User: I'd like to understand a nanobody's fit on DUF1653 domain-containing protein. The surface it covers joins a short stretch of helix, several neighboring strands and the chain's first few residues, with greasy patches lying beside charged ones. These are the two chains.
Target: MNPRIVFARSAQKHSYTLADVTHAFVNATRTEVYEQGGDVIYKFTGLHHGDPLVPSIEVIMKRTPDDALVVFHVNAEQGGFWDRPVEEQLDDTNE
Starting nanobody: QVQLQESGGGLVQPGGSLRLSCAASGTVRSFELAGWYRQAPGKERELVASITGGDTTLYAESVEGRFTISRDNVKNTLYLQMNSLKPEDTAMYYCRDQVTLSWGQGTQVTVSS

Predicted starting complex, target first:
């Protein structure tokens, strides 16, 4: 059975969908994996559906111990995404 | 870097089974986030199944219940067990290390009567 993929409130700030995240995952351009506490964090960038205004997106998701995948952040790819500590980008989930 | 080699493809009748293997060389942890993809001629490559280091799995709806992804960390090998095969499963199958974004060269699966 597939895990549920859930958008945290912070990831709902923009109009990106699960289909956008899945497409970017399939067409990823960079991926990094981190552990924080009992969770695993996946940070990646990938192509967006051929939209000339948003050619790529940036995504942060978490795998919880109970097999949930939670999207905490999704946005048009911006400069500095890979330079910011993952902890600072997860602060969006506290708003 | 990681190098990936698939094996186990072949010709099989509808309803048959195959087990694909993907051997990784390089680091012991090349499969922290990994998956199987497939591509039929003239179509885009699509995700079939993925697995995390914690063994959380995700399947495309078209294969859920029929295919099983697994990993052997001692052998550094990724597997795809394919049961109840259908003609629409015919494709070149690729494994991928999602962290390094490395691809294997592929193994052909053909399901035909």
């Amino acid at each position: 059975m597939n895990p549920r993929i859930v958008f945290a409130r912070s990831a709902q700030k923009h109009s990106y969908t699960l289909a956008d995240v899945t497409h970017a995952f399939v067409n990823a351009t960079r991926t990094e994996v981190y552990e924080q506490g009992g969770d695993v964090i996946y940070k990646f960038t990938g192509l967006h559906h051929g939209d000339p205004l948003v050619p790529s997106i940036e995504v942060i998701m978490k795998r919880t111990p109970d097999d949930a995948l939670v999207v905490f952040h999704v946005n048009a790819e911006q400069g500095g995404f890979w330079d910011r500590p993952v902890e600072e980008q997860l602060d969006d989930t506290n708003e | 870097q990681v190098q990936l080699q698939e094996s186990g493809g072949g010709l099989v009748q509808p309803g048959g089974s195959l087990r694909l293997s993907c051997a990784a060389s390089g680091t012991v942890r090349s499969f922290e986030l990994a998956g199987w993809y497939r591509q039929a001629p003239g179509k885009e490559r699509e995700l079939v199944a993925s697995i995390t280091g914690g063994d959380t799995t995700l399947y495309a709806e078209s294969v859920e219940g029929r295919f099983t992804i697994s990993r052997d960390n001692v052998k550094n090998t990724l597997y795809l067990q394919m049961n109840s095969l259908k003609p629409e499963d015919t494709a070149m199958y690729y494994c991928r290390d999602q962290v390094t974004l490395s691809w294997g060269q592929g193994t052909q699966v053909t399901v035909s009567s």

Advisor: Numbers run sequentially along each chain as shown. On the target, Phe25 and Val26 form the greasy helical part, Thr29 to Glu35 run along one strand, and Val40, Tyr42, Arg63 and Leu69 lie on others; Met1 to Pro3 form an edge. The nanobody reaches them with its three CDR loops and a few framework residues. The structures and binding effects are all computed, not measured, and may be mistaken.

User: Take p.Gly54Tyr + p.Leu58Ile, both in CDR2. Will the target be bound less tightly after these substitutions?

Advisor: No, more tightly, according to the prediction, so this candidate becomes the best design so far. The binder's Gly54 only grazes target Arg63, whereas Tyr54 lies against target Tyr34, Glu35 and Val40. Leu58 sits on Asn2 and Pro3; Ile58 touches those lightly, along with Tyr42, Arg63 and Leu69. A likely reason is the extra surface a large aromatic side chain offers, though the two changes aren't separated.

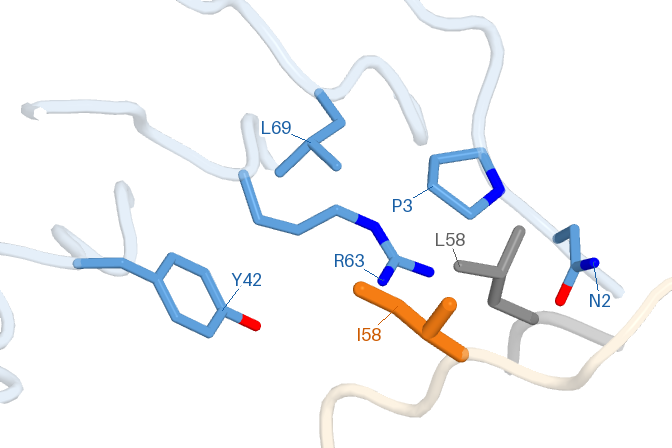
Close-up of p.Leu58Ile, with the old side chain in gray, the new one in orange, and target residues Asn2, Pro3, Tyr42, Arg63 and Leu69 in blue. Only one of the repeated predictions is pictured each time, with dashes for its possible hydrogen bonds; the text counts only contacts that most of the models share.

User: Now CDR1. I'm worried p.Glu32Trp + p.Leu33Ser might wreck binding. Should I be?

Advisor: Yes, binding is predicted to worsen by a wide margin, and the best design so far stays as it was. In it, the binder's Glu32 makes only slight contact with target Val33, while Leu33 nestles against target Phe25 and Tyr42. The model can't place the new pair reliably, so their contacts are unknown. Perhaps small, polar Ser33 gives up the greasy contact that Leu33 supplied, but Trp32 could share the blame.

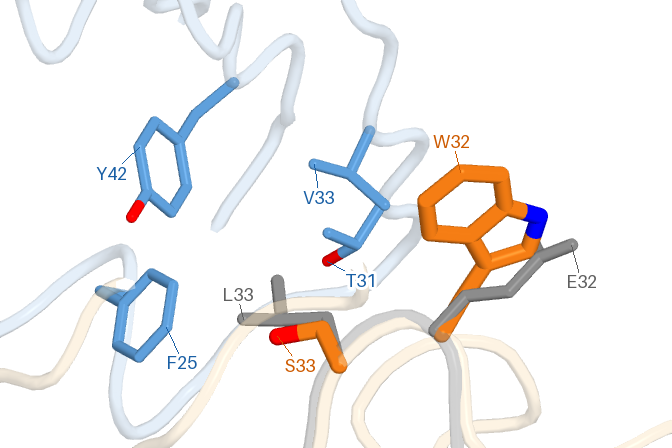
Close-up of p.Glu32Trp + p.Leu33Ser, laid onto the earlier design's pose, with target residues Phe25, Thr31, Val33 and Tyr42.

User: Relative to the best design so far, would p.Thr56Trp + p.Thr57Glu in CDR2 be expected to raise or lower binding to the target?

Advisor: Lower it, most likely, and by a lot. Both threonines meet target Arg63: Thr56 through its side chain, Thr57 through a backbone hydrogen bond. With the substitutions, no trustworthy placement emerges. Trp56 may simply be too bulky for the space a small threonine filled, although Glu57 can't be ruled out as the cause.

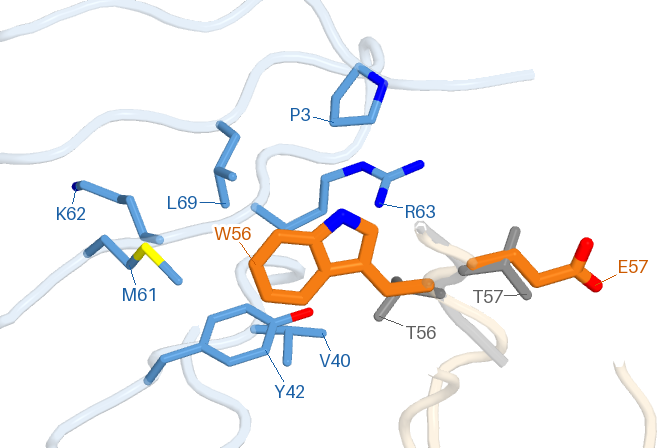
Close-up of p.Thr56Trp + p.Thr57Glu, laid onto the earlier design's pose, with target residues Pro3, Val40, Tyr42, Met61, Lys62, Arg63 and Leu69.

User: I only have budget for variants that improve binding. Does p.Thr57Gly + p.Leu101Ile qualify?

Advisor: It doesn't; predicted binding goes down sharply. Thr57 in CDR2 holds target Arg63 through its backbone, and Leu101 in CDR3 rests on target Ala28 and Thr29. Neither Gly57 nor Ile101 gets a dependable position in the model. Isoleucine is as greasy as leucine, and glycine still has a backbone to offer, so the contacts don't explain so large a fall.

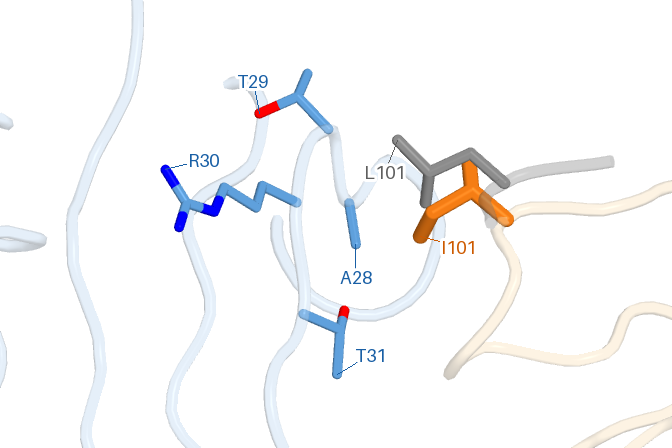
Close-up of p.Leu101Ile, with target residues Ala28, Thr29, Arg30 and Thr31.

User: Will the target be bound less tightly after p.Leu33Pro + p.Arg96Gly, one change in CDR1 and one in CDR3?

Advisor: Yes, much less tightly, by the prediction. Leu33 covers target Phe25 and Tyr42, and the side chain of Arg96 hydrogen-bonds to the backbone of target Val26. The altered complex can't be modelled with confidence. One plausible factor is that glycine has no side chain with which to make Arg96's bond; how much Pro33 adds is unknown.

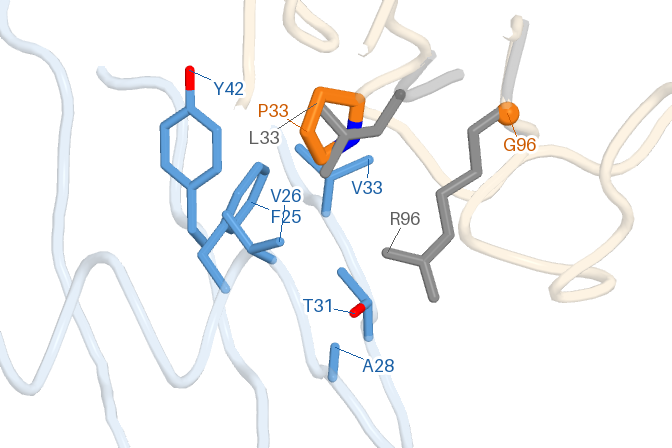
Close-up of p.Leu33Pro + p.Arg96Gly, laid onto the earlier design's pose, with target residues Phe25, Val26, Ala28, Thr31, Val33 and Tyr42.

User: I'm worried p.Tyr54Lys + p.Thr56Asn + p.Gln98Trp might wreck binding. Should I be?

Advisor: Yes, a large loss is predicted. Before the change, Tyr54 lies on target Tyr34, Glu35 and Val40, and Thr56 on Arg63. In CDR3, Gln98 touches Phe25 and Thr31 and hydrogen-bonds to Phe25's backbone. Afterwards, none of the three new residues has a reliable position. Trp98 may be too large for Gln98's place, but three changes at once leave the cause open.

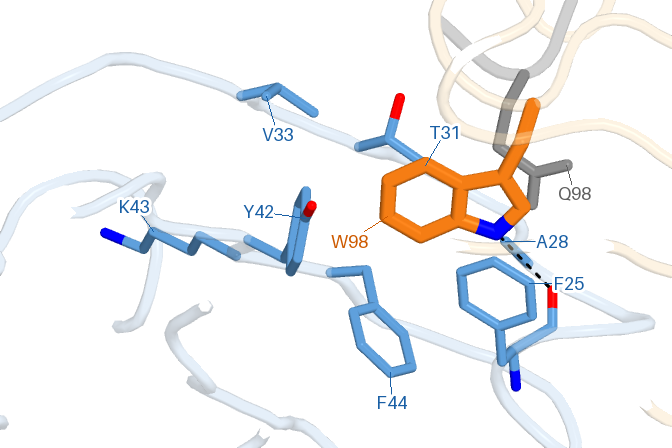
Close-up of p.Gln98Trp, with target residues Phe25, Ala28, Thr31, Val33, Tyr42, Lys43 and Phe44.

User: Relative to the best design so far, would p.Glu32Arg + p.Tyr54Gly + p.Asp55Gly be expected to raise or lower binding to the target?

Advisor: Raise it, most likely, and this candidate takes over as the best design so far. The binder's Glu32 has little contact with target Val33; Arg32 forms a salt bridge with the target's own Glu32. Gly54 gives up Tyr54's broad contact but gains a backbone hydrogen bond to target Glu35, which Thr52 now also hydrogen-bonds. Position 55 has no lasting contact either way. Opposite charges meeting at Arg32 probably help, though no single change can claim the gain.

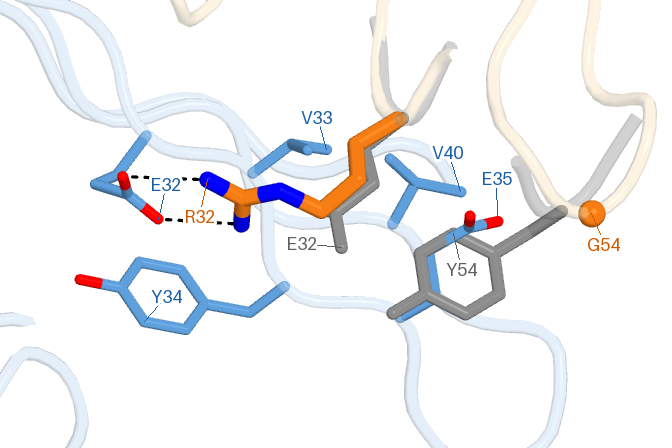
Close-up of p.Tyr54Gly + p.Glu32Arg, with target residues Glu32, Val33, Tyr34, Glu35 and Val40.

User: I only have budget for variants that improve binding. Does p.Gly54Arg + p.Gln98Tyr qualify?

Advisor: It doesn't; binding is predicted to drop steeply. Gly54 starts with its backbone bond to target Glu35. Gln98 bonds to the backbone of Phe25 through its side chain and to Thr31 through its own backbone. The model loses its grip on where Arg54 and Tyr98 go. A bulky ring in place of glutamine's compact amide is one possible reason, with Arg54 another suspect.

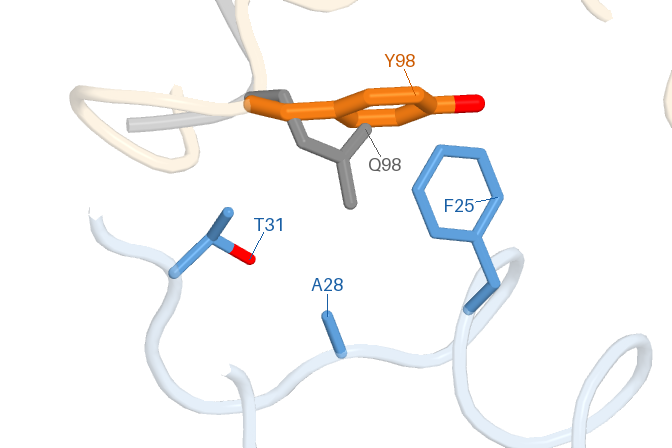
Close-up of p.Gln98Tyr, with target residues Phe25, Ala28 and Thr31.

User: Will the target be bound less tightly after p.Arg29Ser + p.Thr56Ser?

Advisor: No, about equally tightly, the prediction says, so the best design so far is kept. Position 29, in CDR1, has no steady contact with the target before or after. In CDR2, Thr56 leans on target Val40 and Arg63, while Ser56 hydrogen-bonds to Arg63. Serine is also small and carries a hydroxyl, which may be why the swap costs so little.

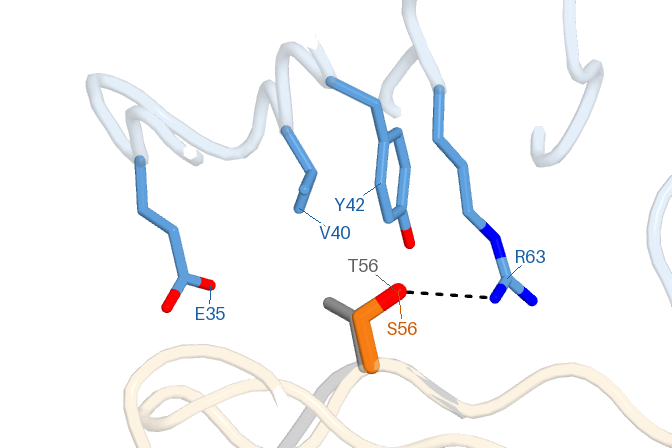
Close-up of p.Thr56Ser, with target residues Glu35, Val40, Tyr42 and Arg63.

User: I'm worried p.Thr52Tyr + p.Ile58Val + p.Leu101Glu might wreck binding. Should I be?

Advisor: Yes, binding is expected to be far weaker. Thr52 hydrogen-bonds to target Glu35 and touches Tyr42, Ile58 lightly brushes several residues, Asn2 and Leu69 among them, and Leu101 covers Ala28 and Thr29. The new trio yields no pose worth reading contacts from. Glu101 puts a charge where a greasy side chain sat, which may hurt, but the other two changes remain possible causes.

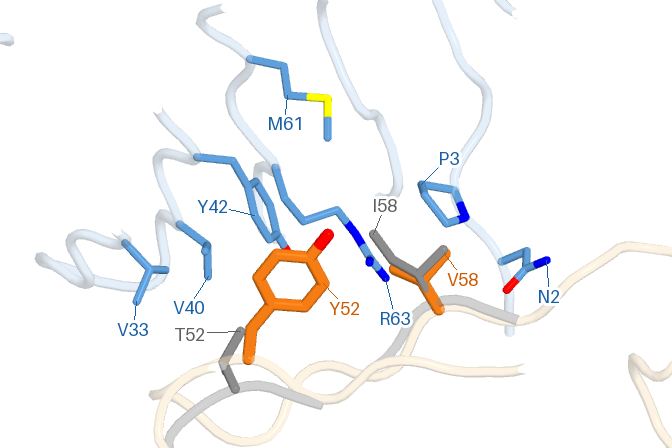
Close-up of p.Thr52Tyr + p.Ile58Val, laid onto the earlier design's pose, with target residues Asn2, Pro3, Val33, Val40, Tyr42, Met61 and Arg63.

User: Relative to the best design so far, would p.Gly54Asn + p.Gln98Thr be expected to raise or lower binding to the target?

Advisor: Lower it, most likely, and severely. Here the contacts can be read. Gly54's backbone bond to target Glu35 disappears, leaving Asn54 a faint touch on Val40. Thr98 still meets Thr31 but loses Gln98's contacts with Phe25. Thr52's bond to Glu35 and Arg96's to the backbone of Phe25 go too. Threonine is shorter than glutamine and lacks its amide, a probable part of the loss.

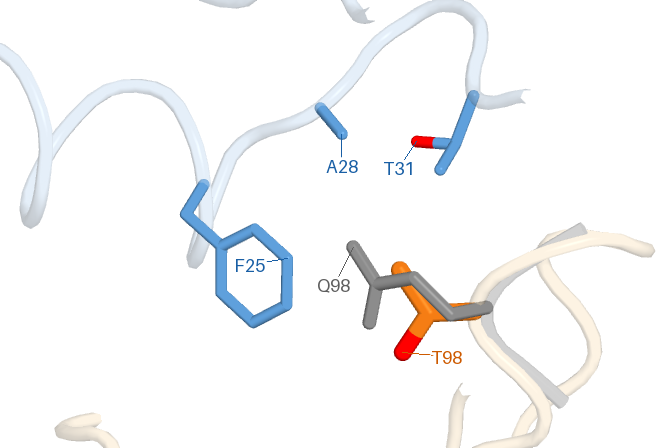
Close-up of p.Gln98Thr, with target residues Phe25, Ala28 and Thr31.

User: I only have budget for variants that improve binding. Does p.Leu33Asn + p.Ile58Leu + p.Tyr59Asn qualify?

Advisor: It doesn't; the prediction is a large drop. Leu33 sits among target Phe25, Val33 and Tyr42, Ile58 makes its light contacts, and Tyr59 holds Asn2 with a backbone hydrogen bond. None of the replacements can be positioned with confidence. Polar Asn33 suits greasy surroundings poorly, which may contribute. Leu58 merely restores the starting residue, but its share isn't isolated.

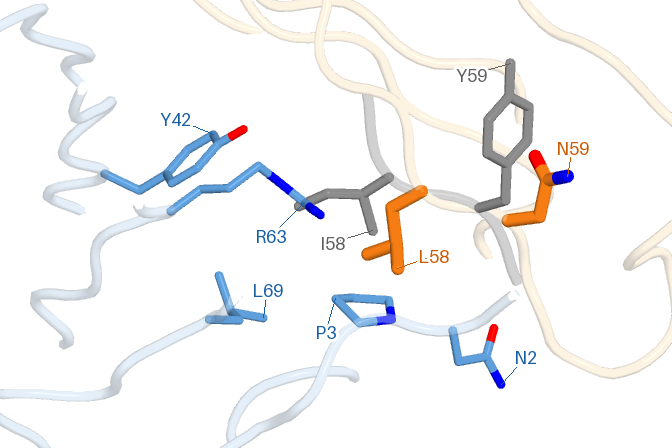
Close-up of p.Ile58Leu + p.Tyr59Asn, with target residues Asn2, Pro3, Tyr42, Arg63 and Leu69.

User: Will the target be bound less tightly after p.Arg32Ser + p.Tyr59Val + p.Val99Thr?

Advisor: Yes, far less tightly, as modelled. Arg32's salt bridge with target Glu32 gives way to a slight touch of Ser32 on Val33. Val59 loses Tyr59's backbone bond to Asn2, and Thr99 keeps only a light contact with Thr31. Arg96 and Gln98 pick up new contacts at Ala28, which evidently don't compensate. Serine has no charge to pair with Glu32, a likely contributor among three changes.

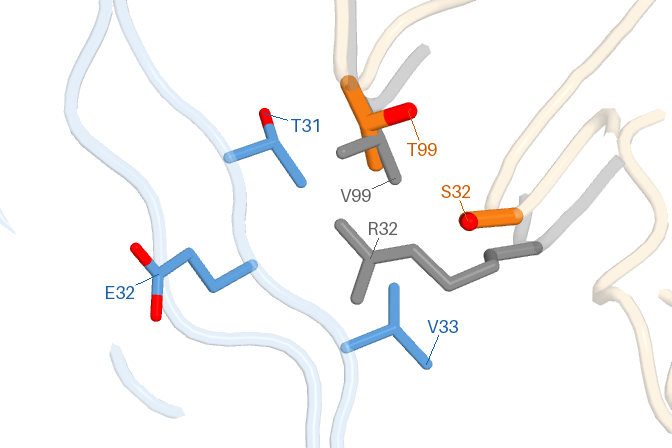
Close-up of p.Arg32Ser + p.Val99Thr, with target residues Thr31, Glu32 and Val33.

User: I'm worried p.Gly54Asn + p.Thr57Leu + p.Ile58Met might wreck binding. Should I be?

Advisor: Yes, a large loss is predicted, even though some contacts grow. Asn54 rests on target Val40 and Arg63, and Met58 on Pro3 and Ile5. In exchange, the backbone bonds from Gly54 to Glu35 and from Thr57 to Arg63 vanish, as do Thr52's bond to Glu35 and Arg32's salt bridge. The added surface may not repay those lost polar links; which substitution starts the trouble is unclear.

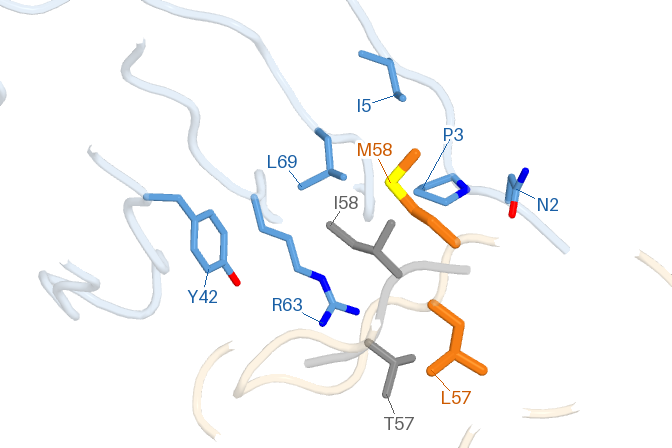
Close-up of p.Ile58Met + p.Thr57Leu, with target residues Asn2, Pro3, Ile5, Tyr42, Arg63 and Leu69.

User: Relative to the best design so far, would p.Gly54Leu + p.Tyr59Phe be expected to raise or lower binding to the target?

Advisor: Lower it, most likely, and by a wide margin. Leu54 leans on target Val40 but gives up Gly54's backbone bond to Glu35; Thr52's bond to Glu35 and Arg32's salt bridge are also lost. Phe59 keeps the backbone bond to Asn2. That points toward Leu54, whose greasy side chain can't replace hydrogen bonds to a charged glutamate, but doesn't prove it.

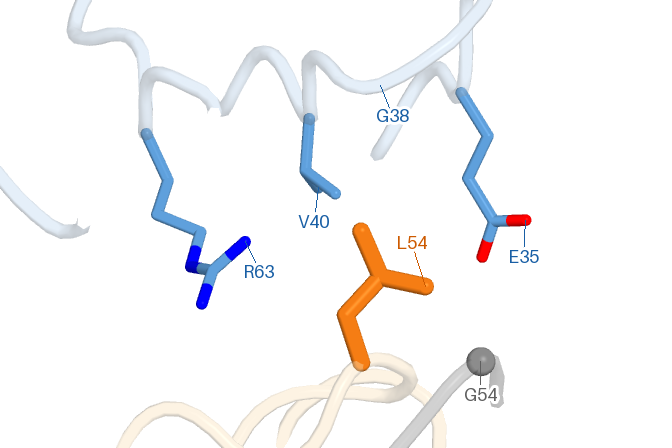
Close-up of p.Gly54Leu, with target residues Glu35, Gly38, Val40 and Arg63.

User: I only have budget for variants that improve binding. Does p.Gly54Pro + p.Ile58Met + p.Arg96Tyr qualify?

Advisor: It doesn't; predicted binding falls heavily. Gly54 begins with its bond to target Glu35, Ile58 with its light contacts, and Arg96 with side-chain hydrogen bonds to the backbones of Phe25 and Val26. The model settles on no convincing arrangement for the new residues. Tyrosine has fewer hydrogen-bonding groups than arginine, which may matter here, but the three effects can't be teased apart.

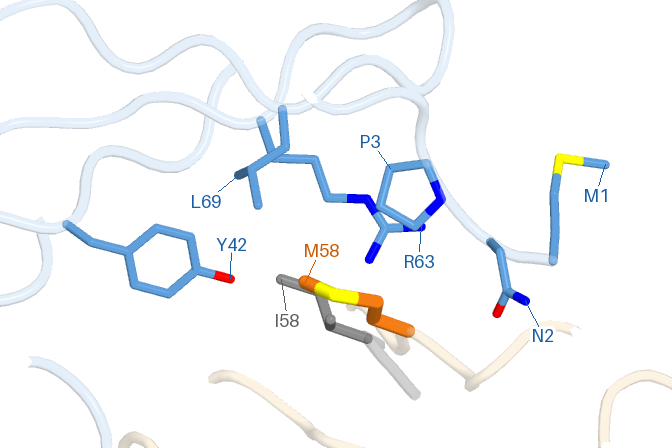
Close-up of p.Ile58Met, with target residues Met1, Asn2, Pro3, Tyr42, Arg63 and Leu69.

User: Will the target be bound less tightly after p.Gly53Pro + p.Tyr59Phe?

Advisor: Yes, less tightly, by a plain margin in the prediction. Gly53 has a backbone hydrogen bond to target Glu35, and Pro53 barely reaches that residue. Phe59 again keeps the bond to Asn2. Elsewhere, Leu33 loses its contact with Val33, and Gln98 trades its backbone bond to Thr31 for a side-chain one. Proline's rigid ring may prevent the backbone from meeting Glu35 as glycine does.

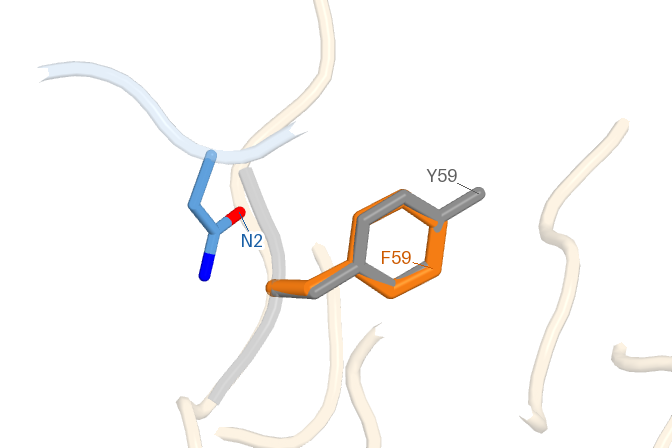
Close-up of p.Tyr59Phe, with target residue Asn2.

User: Which design comes out on top, then?

Advisor: The one with Arg32, Gly54 and Gly55, which also keeps Ile58. It differs from the starting nanobody by p.Glu32Arg + p.Asp55Gly + p.Leu58Ile, since position 54 has returned to glycine, and it is predicted to bind far better than the start.
Final nanobody: QVQLQESGGGLVQPGGSLRLSCAASGTVRSFRLAGWYRQAPGKERELVASITGGGTTIYAESVEGRFTISRDNVKNTLYLQMNSLKPEDTAMYYCRDQVTLSWGQGTQVTVSS

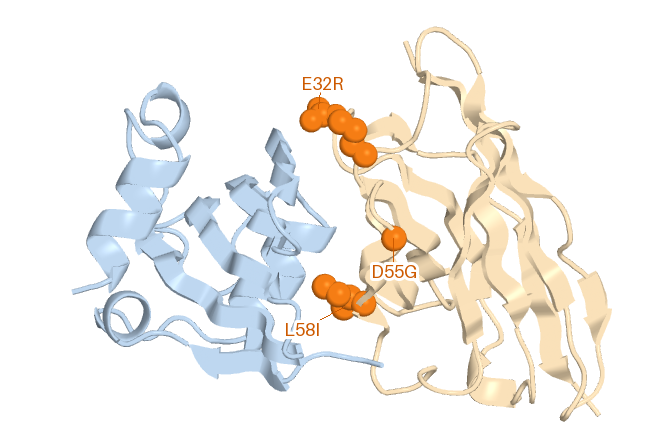
The whole final complex, target in pale blue and binder in pale orange, with the side chains that differ from the start as orange spheres.

User: What does this target want from a binder?

Advisor: The predictions favor a greasy core ringed by precise polar contacts. Leu33 suits target Phe25, Val33 and Tyr42; serine, proline and asparagine there all appear in losing candidates. Leu101 covers Ala28 and Thr29, and neither isoleucine nor glutamate does well in its place. In CDR3, keep Arg96 and Gln98, whose side chains bond to the backbone of the Phe25 and Val26 stretch; larger or smaller replacements accompany large losses.

At position 32, a positive charge facing the target's Glu32 looks favorable. Glu35 is best met by Thr52 and by the backbones of Gly53 and Gly54. Tyr54 works in an earlier design, but lysine, arginine, asparagine, leucine and proline at 54 all come with losses. Near Arg63, position 56 wants something small with a hydroxyl, threonine or serine, and Thr57 is best left alone. Ile58 is the safest choice at its position, and Tyr59's backbone should keep its hold on Asn2.

Avoid bulk at 56 and 98, polar residues at 33, and proline at 53. Hold these lessons loosely: every candidate combines substitutions, so none of the losses is pinned to one residue.